# An antibody Fv against an HxlR-family regulator

The starting design is an antibody Fv that sits with both chains against its target, a bacterial transcriptional regulator of the HxlR family. All structures and binding effects described here are inferred by computation, and none has been observed experimentally.

Target sequence: MAHDESPHDGWHCPAERTLEFLSGKWRPMVIYWLMDGPLRFNALQRRLGGVTHRTLSKTLKEMESDGLLSRRDYGEIPPRVDYSLTEKGRSLRPVLEAMAAWAEAGR

Starting design: VH: EVQLVQSGAEVKKPGASVKVSCKASGYTFTDDHIYWVRQAPGQGLEWIGEIDPLTGKTNFNEKFKSRATLTVDTSTSTAYLELSSLRSEDTAVYYCARGDFILYWGQGTLVTVSS VL: DIQMTQSPSSLSASVGDRVTITCKASQNIYDLLAWFQQKPGKAPKGLIYSANKLASGVPSRFSGSGSGTDFTLTISSLQPEDFATYYCQQAFSDHRTFGQGTKVEIK

Predicted starting complex, target first:
Amino acid sequence: MAHDESPHDGWHCPAERTLEFLSGKWRPMVIYWLMDGPLRFNALQRRLGGVTHRTLSKTLKEMESDGLLSRRDYGEIPPRVDYSLTEKGRSLRPVLEAMAAWAEAGR
Amino acid sequence: EVQLVQSGAEVKKPGASVKVSCKASGYTFTDDHIYWVRQAPGQGLEWIGEIDPLTGKTNFNEKFKSRATLTVDTSTSTAYLELSSLRSEDTAVYYCARGDFILYWGQGTLVTVSS
Amino acid sequence: DIQMTQSPSSLSASVGDRVTITCKASQNIYDLLAWFQQKPGKAPKGLIYSANKLASGVPSRFSGSGSGTDFTLTISSLQPEDFATYYCQQAFSDHRTFGQGTKVEIK
Repeated sequence: MAHDESPHDGWHCPAERTLEFLSGKWRPMVIYWLMDGPLRFNALQRRLGGVTHRTLSKTLKEMESDGLLSRRDYGEIPPRVDYSLTEKGRSLRPVLEAMAAWAEAGR
Repeated sequence: EVQLVQSGAEVKKPGASVKVSCKASGYTFTDDHIYWVRQAPGQGLEWIGEIDPLTGKTNFNEKFKSRATLTVDTSTSTAYLELSSLRSEDTAVYYCARGDFILYWGQGTLVTVSS
Repeated sequence: DIQMTQSPSSLSASVGDRVTITCKASQNIYDLLAWFQQKPGKAPKGLIYSANKLASGVPSRFSGSGSGTDFTLTISSLQPEDFATYYCQQAFSDHRTFGQGTKVEIK
């Protein structure tokens, strides 16, 4: 995350801030699958396909730190942890939909 | 009440195979991965592998990958560990466990490999 | 793989003592750390998950702290039933690894 360095020429694109939240292969996909409600780690990993436990663990912790999702621990046996989008995370829906529409527009 | 109940102790000769069962009750079996961990006498805990009961997908500790097979039978809510080509150093208590942090464990199955 | 190193290897303490056990991960595992208690002849029992969350049914004298690489299990007032071996375990990667254990003996 390049929050310490400003371009020397003073240029900045507001989309750069959005890309920081959507960086990497997995973050957009995590947001996509959480749009329909909370999911447990294992359920999310199944939907993503091919993501390792280590990579998903890191991704979810970073997204939580960015304020895009929250974690709720339940007092069940065993403990159950669900991930859900925050209002900030949910607000990225139009961005993801635009990205999907562009990709599906054919070539 | 959530329970993981394992099959009884086994005594095997070197070169044989063993199959340990782990019957789950008190929760939806396909909700959690089943983990297998062993503990040799006087030693610490060693992860063997895990299985997702919903999809059958497995991950293994590389040390065991060529000799271990993990399966489930969802109709009986039972997970199985099969370990082949047994050696004396495979003598251990074998545990199944569940949950995101592997917090809840079966009672253990002693497997003794002796000539 | 991620090596988990506990200290001390063993300790002796009296009933009522405050006991502290440490666990160090060879790399950042965030808060994805669990603590277990094992009594002789018994399966391990989960005490703490997510570094500092108490598992259901575990007495409040047990607590966990830390993040990143350095973690601590504390027993605020040792009881006779707390004589056991304690293990840490990282849940960050697919290949789960455990500390070597800390044996707590009651004087």

Numbering is sequential along each chain, without an antibody scheme. Heavy-chain Asp32 and Asp100 pair with target Arg40, while heavy-chain Thr30, Asp52 and Leu54 gather around target Arg46. Light-chain Tyr30, Asp31 and Phe92 meet a helical stretch that includes target Arg54, Lys58 and Lys61. Both chains also reach the target loop from Ile77 to Pro79.

Each round makes its swaps on the best design so far, called the baseline, and is compared with it.

## Round 1

Q: What happens with alanine in place of both heavy-chain Gly99 and light-chain Ser93?

A: The variant ranks far worse and cannot be placed reliably on the target. Gly99 has no lasting target contact, and Ser93 only grazes target His53 and Arg54, so the contacts do not explain the drop. The baseline stays.

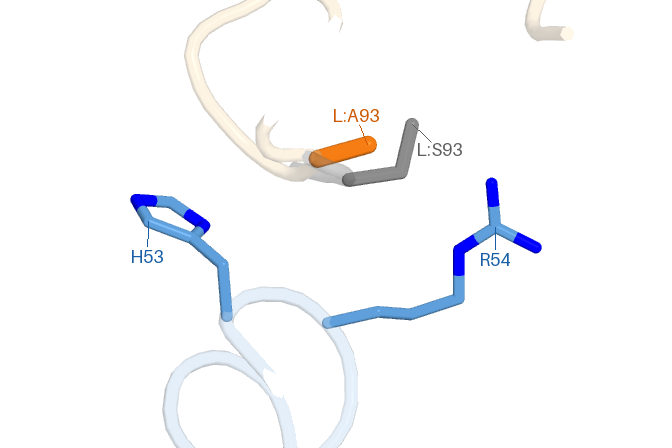
Alanine in place of light-chain Ser93 near target His53 and Arg54, with the old side chain gray, the new one orange and target residues blue. Throughout, dashed lines are the polar contacts of just the one model drawn; the description keeps to bonds found in a majority of the models.

## Round 2

Q: What about serine in place of heavy-chain His33, with tyrosine in place of light-chain Asp31?

A: This design is expected to be a much weaker binder and is set aside. His33 rests against target Asn42, and Asp31 forms salt bridges with target Lys61 and Arg71. The new contacts are uncertain, but serine offers less surface and tyrosine lacks the negative charge.

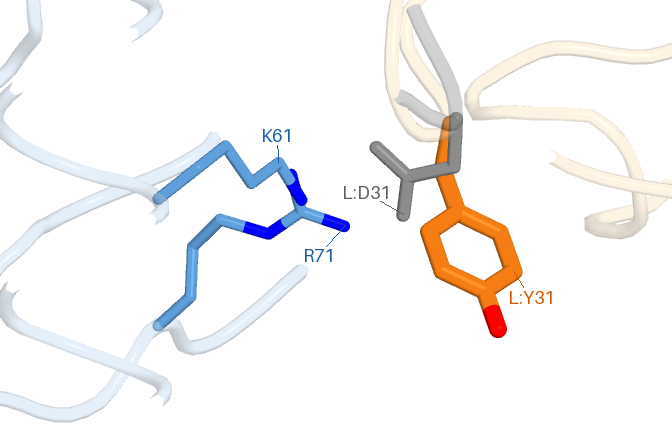
Tyrosine in place of light-chain Asp31, overlaid on the baseline pose beside target Lys61 and Arg71.

## Round 3

Q: How does the light chain fare with glutamate in place of Phe92 and aspartate in place of Ser93?

A: The design scores far below the baseline, with no dependable pose, and is dropped. Phe92 lies against target Arg54, Ser57 and Lys58, whereas Ser93 hardly engages. Acids might seem suited to this basic patch, but arginine and lysine also have hydrocarbon stems, which a ring may cover better.

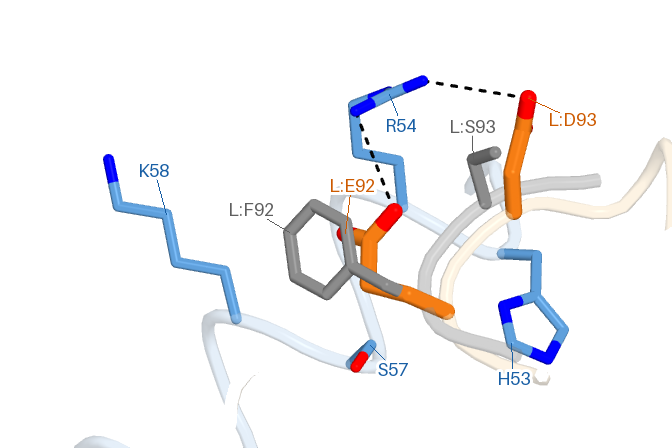
Glutamate and aspartate in place of light-chain Phe92 and Ser93, with target His53, Arg54, Ser57 and Lys58.

## Round 4

Q: What if the heavy chain has valine in place of Thr30 and serine in place of Asp52?

A: The pair is predicted to be severely damaging and is not kept. Both original residues hold target Arg46, Thr30 through its backbone and Asp52 through a salt bridge. No trustworthy pose emerges, but valine could in principle retain a backbone bond, making the lost charge the likelier cause.

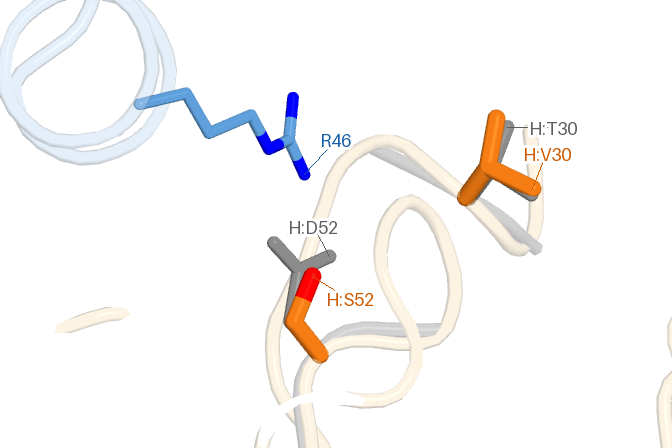
Valine and serine in place of heavy-chain Thr30 and Asp52, overlaid on the baseline pose at target Arg46.

## Round 5

Q: What does tyrosine in place of light-chain Lys53 do alone?

A: It ranks far worse, leaving the binding position unresolved and the baseline unchanged. Lys53 only brushes target Asp73. A lost charge attraction may contribute, but so faint a contact does not explain so large an effect.

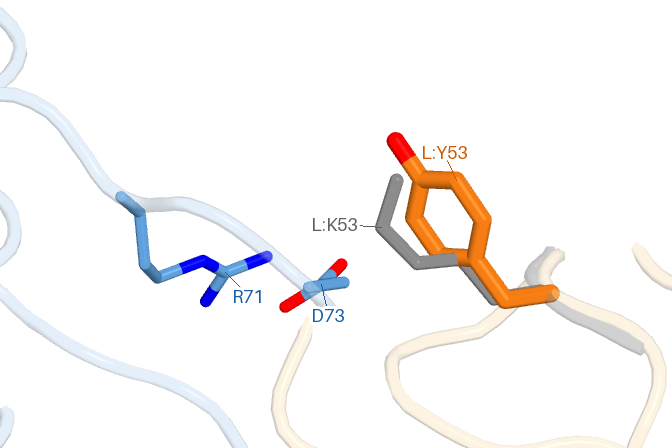
Tyrosine in place of light-chain Lys53, superimposed on the baseline pose near target Arg71 and Asp73.

## Round 6

Q: What follows from tryptophan in place of light-chain Asp31 and leucine in place of light-chain Tyr49?

A: The modelled interface deteriorates sharply, with no clear placement, and neither swap stays. Tryptophan cannot reproduce the salt bridges to target Lys61 and Arg71, and leucine removes a framework ring that leans on target Asp73. Either loss could matter.

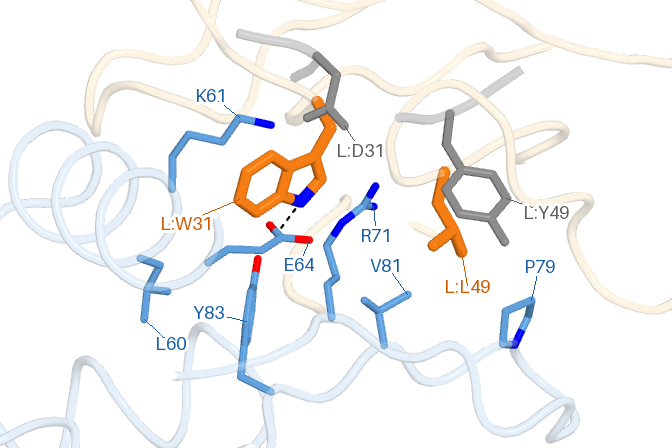
Tryptophan and leucine in place of light-chain Asp31 and Tyr49, among target residues including Lys61, Arg71 and Pro79.

## Round 7

Q: How does the heavy chain respond to glycine in place of Asp32 and serine in place of Asp100?

A: A much weaker binder is expected, so the baseline holds. Both aspartates form salt bridges with target Arg40. The variant's pose is unreliable, but removing both acids probably leaves that arginine without a charged partner.

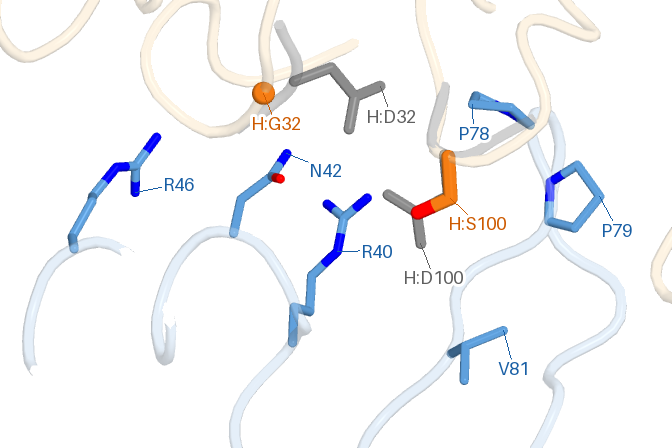
Glycine and serine in place of heavy-chain Asp32 and Asp100, overlaid on the baseline pose near target Arg40, Asn42 and Val81.

## Round 8

Q: What comes of alanine in place of heavy-chain Leu103 and glycine in place of light-chain Phe92?

A: The variant scores far below the baseline, finds no convincing position and is discarded. Leu103 only skims target Pro79, while Phe92 covers target Arg54, Ser57 and Lys58. Glycine removes that cover and may loosen the loop, though its effect is not isolated.

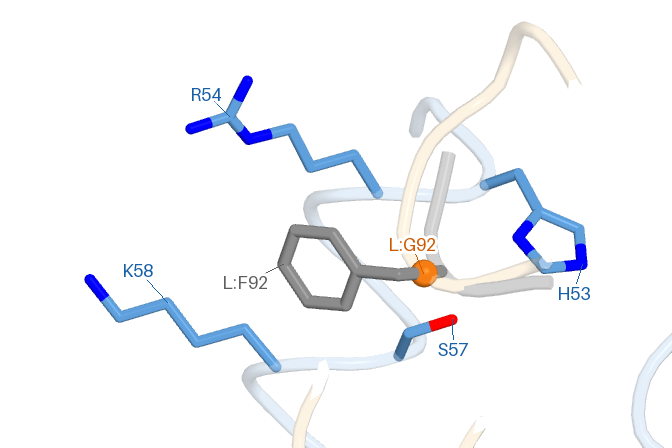
Glycine in place of light-chain Phe92, superimposed on the baseline pose with target His53, Arg54, Ser57 and Lys58.

## Round 9

Q: And tryptophan in place of heavy-chain Leu54, with glutamate in place of light-chain Phe92?

A: This combination is predicted to be highly damaging and is left behind, its new contacts undetermined. Leu54 fits against target Arg46, where tryptophan may be too bulky. Glutamate again removes the ring from the target helix around Arg54.

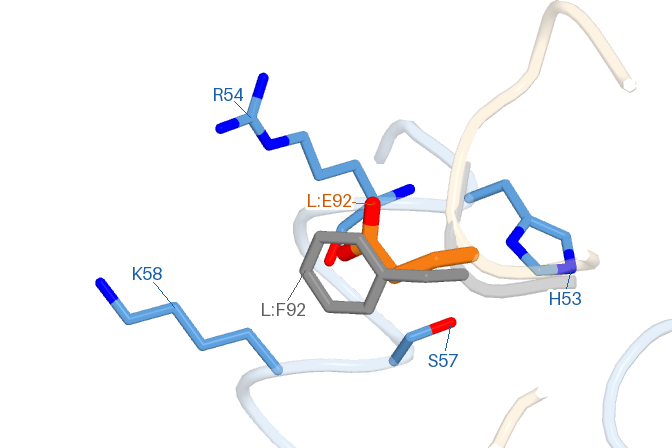
Glutamate in place of light-chain Phe92, with target His53, Arg54, Ser57 and Lys58.

## Round 10

Q: What is the effect of leucine in place of heavy-chain Asp31 and glutamate in place of light-chain Asp94?

A: The design ranks far worse, lacks a credible pose and is not retained. Heavy-chain Asp31 lightly touches target Arg40 and Asn42, and light-chain Asp94 hydrogen-bonds to the backbone of target His53. Leucine may suit its polar surroundings poorly, or the longer glutamate may misalign that bond.

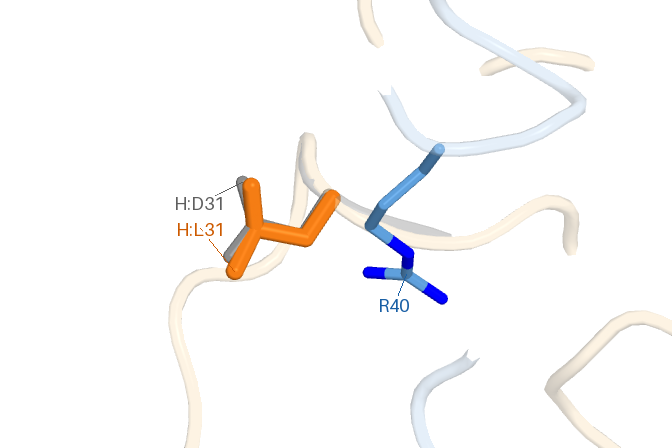
Leucine in place of heavy-chain Asp31, overlaid on the baseline pose beside target Arg40.

## Round 11

Q: What if the light chain has alanine in place of Ser56 and aspartate in place of Ser93?

A: The modelled interface improves, and both swaps join the baseline. Ala56 rests on target Ile77 as serine does. Asp93 turns a glancing contact into packing against target Arg54, where its negative charge plausibly helps, although the swaps are not tested separately. This suggests that the trouble in round 3 comes from glutamate at light-chain position 92, or from pairing the acids.

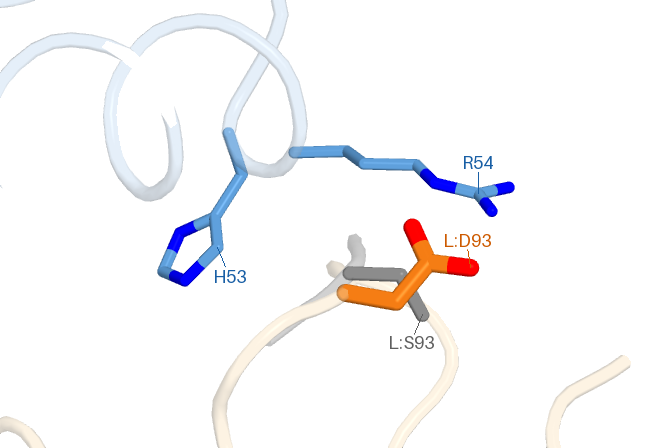
Aspartate in place of light-chain Ser93, with target His53 and Arg54.

## Round 12

Q: What happens with glutamate in place of heavy-chain Asp100 and methionine in place of light-chain Ala55?

A: The pair is predicted to be tolerated, ranking about level with the baseline, and is not adopted. In this baseline Asp100 only grazes target Arg40, Asn42 and Val81, and Ala55 has no regular partner. Glu100 reaches target Phe41 and Met55 meets target Pro79, yet the added contact brings no net gain.

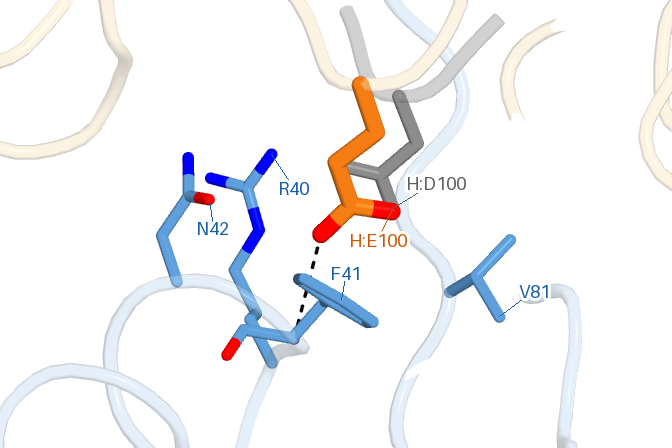
Glutamate in place of heavy-chain Asp100, with target Arg40, Phe41, Asn42 and Val81.

## Round 13

Q: How does glutamate in place of heavy-chain Asp100 fare alongside asparagine in place of light-chain Ala91?

A: The design scores above the baseline, and both swaps carry forward. Their own contacts explain little: Glu100 just brushes target Arg40, Phe41 and Val81, and Asn91 skims target His53 and Ser57, without alanine's backbone bond to His53.

Elsewhere, heavy-chain Phe101 settles onto target Pro79 and Val81, and light-chain Asp94 gains a hydrogen bond to the target His53 backbone, while light-chain Asp93 loses its packing on target Arg54. The benefit may come from a reseating of the binder's loops.

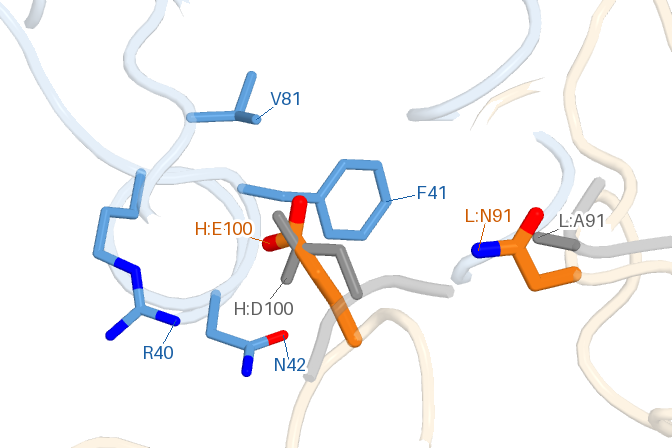
Glutamate in place of heavy-chain Asp100 and asparagine in place of light-chain Ala91, with target Arg40, Phe41, Asn42 and Val81.

## Round 14

Q: What about alanine in place of heavy-chain Leu54 and arginine in place of light-chain Tyr30?

A: The variant is expected to be a far weaker binder, has no secure placement and is dropped. Leu54 lies along target Arg46, and Tyr30 along target Lys58 and Lys61. Alanine offers less packing surface, and those lysines may repel the arginine.

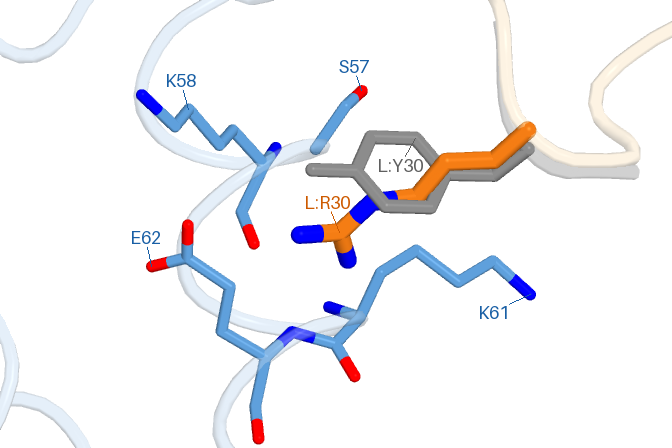
Arginine in place of light-chain Tyr30, overlaid on the baseline pose near target Ser57, Lys58, Lys61 and Glu62.

## Round 15

Q: What if the heavy chain carries phenylalanine in place of His33 and glutamate in place of Leu54?

A: It ranks worse, and the baseline stands. Phe33 presses on target Asn42, which His33 now only grazes. Glu54 keeps leucine's packing against target Arg46 and adds a salt bridge. These contacts look favorable and do not account for the decline.

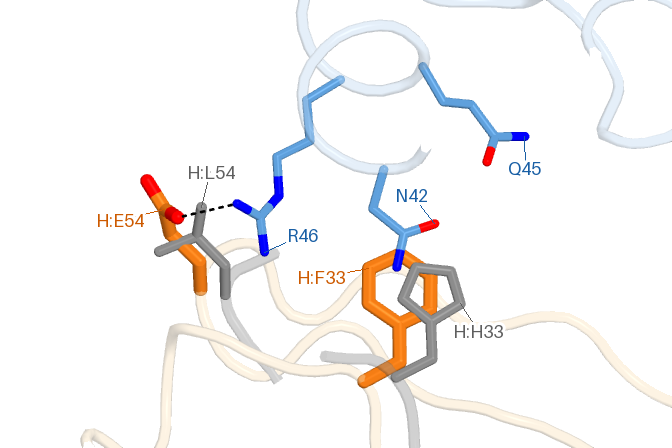
Phenylalanine and glutamate in place of heavy-chain His33 and Leu54, with target Asn42, Gln45 and Arg46.

## Round 16

Q: What results from leucine in place of heavy-chain Asp52 and isoleucine in place of heavy-chain Leu103?

A: The modelled interface deteriorates badly, leaving the pose in doubt, and neither swap is kept. As in round 4, the acid that pairs with target Arg46 is gone, a plausible cause. Leu103 now sits against target Pro79, however, so isoleucine's different branching could also contribute.

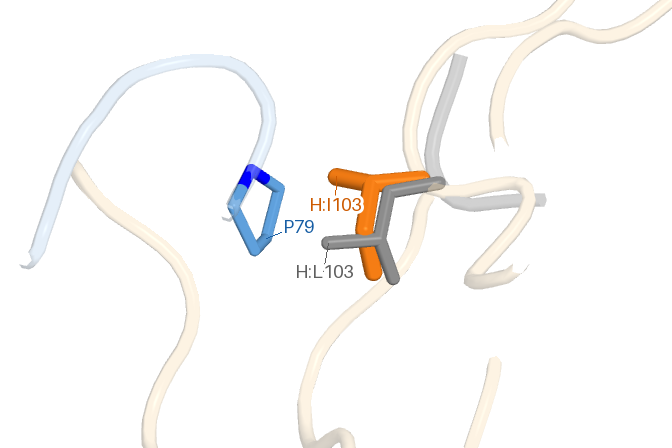
Isoleucine in place of heavy-chain Leu103, beside target Pro79.

## Round 17

Q: What does glutamate in place of light-chain Ser50 do?

A: This single swap is predicted to be advantageous and enters the baseline. Serine hydrogen-bonds to target Arg71, whereas glutamate forms salt bridges with both target Lys61 and Arg71. Its added reach and charge probably explain the gain.

Farther away, heavy-chain Glu100 gains packing and a salt bridge with target Arg40, and heavy-chain His33 closes onto target Asn42. Light-chain Phe92 gives up its backbone bonds to target His53 and Ser57, and light-chain Asp94 its packing on target His53.

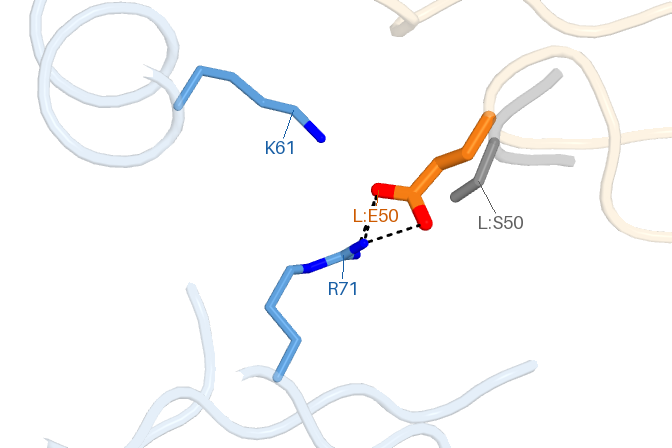
Glutamate in place of light-chain Ser50, with target Lys61 and Arg71.

## Round 18

Q: How do asparagine in place of heavy-chain Leu54 and leucine in place of light-chain Phe92 fare?

A: Together they score below the baseline and are not taken up. Asn54 still lies against target Arg46. Leu92 makes backbone hydrogen bonds to target His53 and Arg54 and packs against the latter, but lacks the ring's contact with target Ser57 and Lys58. Backbone bonds from heavy-chain Thr30 to target Arg46 and from light-chain Asn91 to target His53, both present in this baseline, also disappear. These losses may outweigh the new bonds.

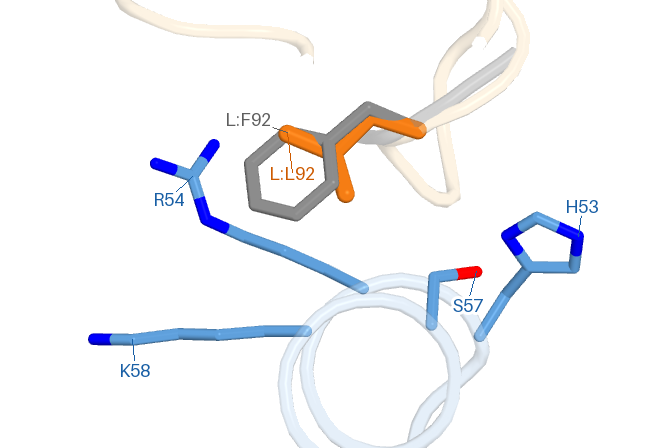
Leucine in place of light-chain Phe92, with target His53, Arg54, Ser57 and Lys58.

## What this target wants from a binder

The best design comes from round 17 and ranks far better than the start, with a confidently predicted interface. It carries heavy-chain Glu100 and light-chain Glu50, Ala56, Asn91 and Asp93.

Final design: VH: EVQLVQSGAEVKKPGASVKVSCKASGYTFTDDHIYWVRQAPGQGLEWIGEIDPLTGKTNFNEKFKSRATLTVDTSTSTAYLELSSLRSEDTAVYYCARGEFILYWGQGTLVTVSS VL: DIQMTQSPSSLSASVGDRVTITCKASQNIYDLLAWFQQKPGKAPKGLIYEANKLAAGVPSRFSGSGSGTDFTLTISSLQPEDFATYYCQQNFDDHRTFGQGTKVEIK

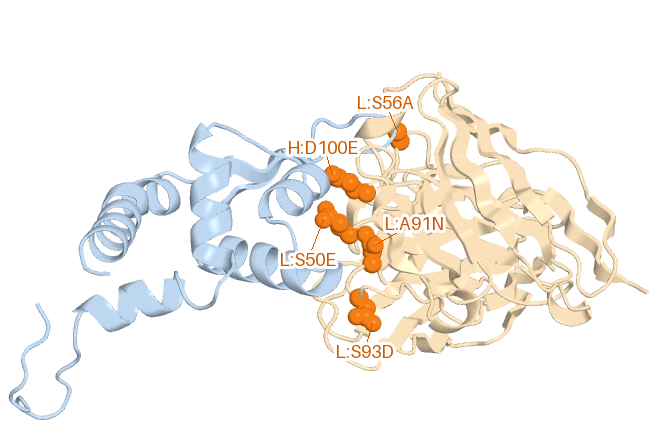
The whole final complex, with the target pale blue, the binder pale orange and side chains that differ from the start as orange spheres.

The predictions favor acids facing the target's basic residues. Heavy-chain Asp32 and Glu100 serve target Arg40, and heavy-chain Asp52 serves target Arg46. Light-chain Asp31 and Glu50 share target Lys61, with Glu50 also reaching target Arg71, and light-chain Asp93 pairs with target Arg54. Of the retained swaps, only Glu50 shows its benefit in isolation.

They also favor keeping the packing around those charges: aromatic light-chain Tyr30 and Phe92 along the target helix, and heavy-chain Leu54 against target Arg46. Heavy-chain Phe101, Leu103 and Tyr104 supply nonpolar surface for the target loop from Ile77 to Pro79.

The predictions discourage removing the salt-bridging acids, replacing light-chain Phe92 or heavy-chain Leu54, and adding positive charge opposite the target lysines, though all of that evidence comes from paired swaps. Tyrosine in place of light-chain Lys53 is disfavored on its own, so even a position with little target contact may not be free to change.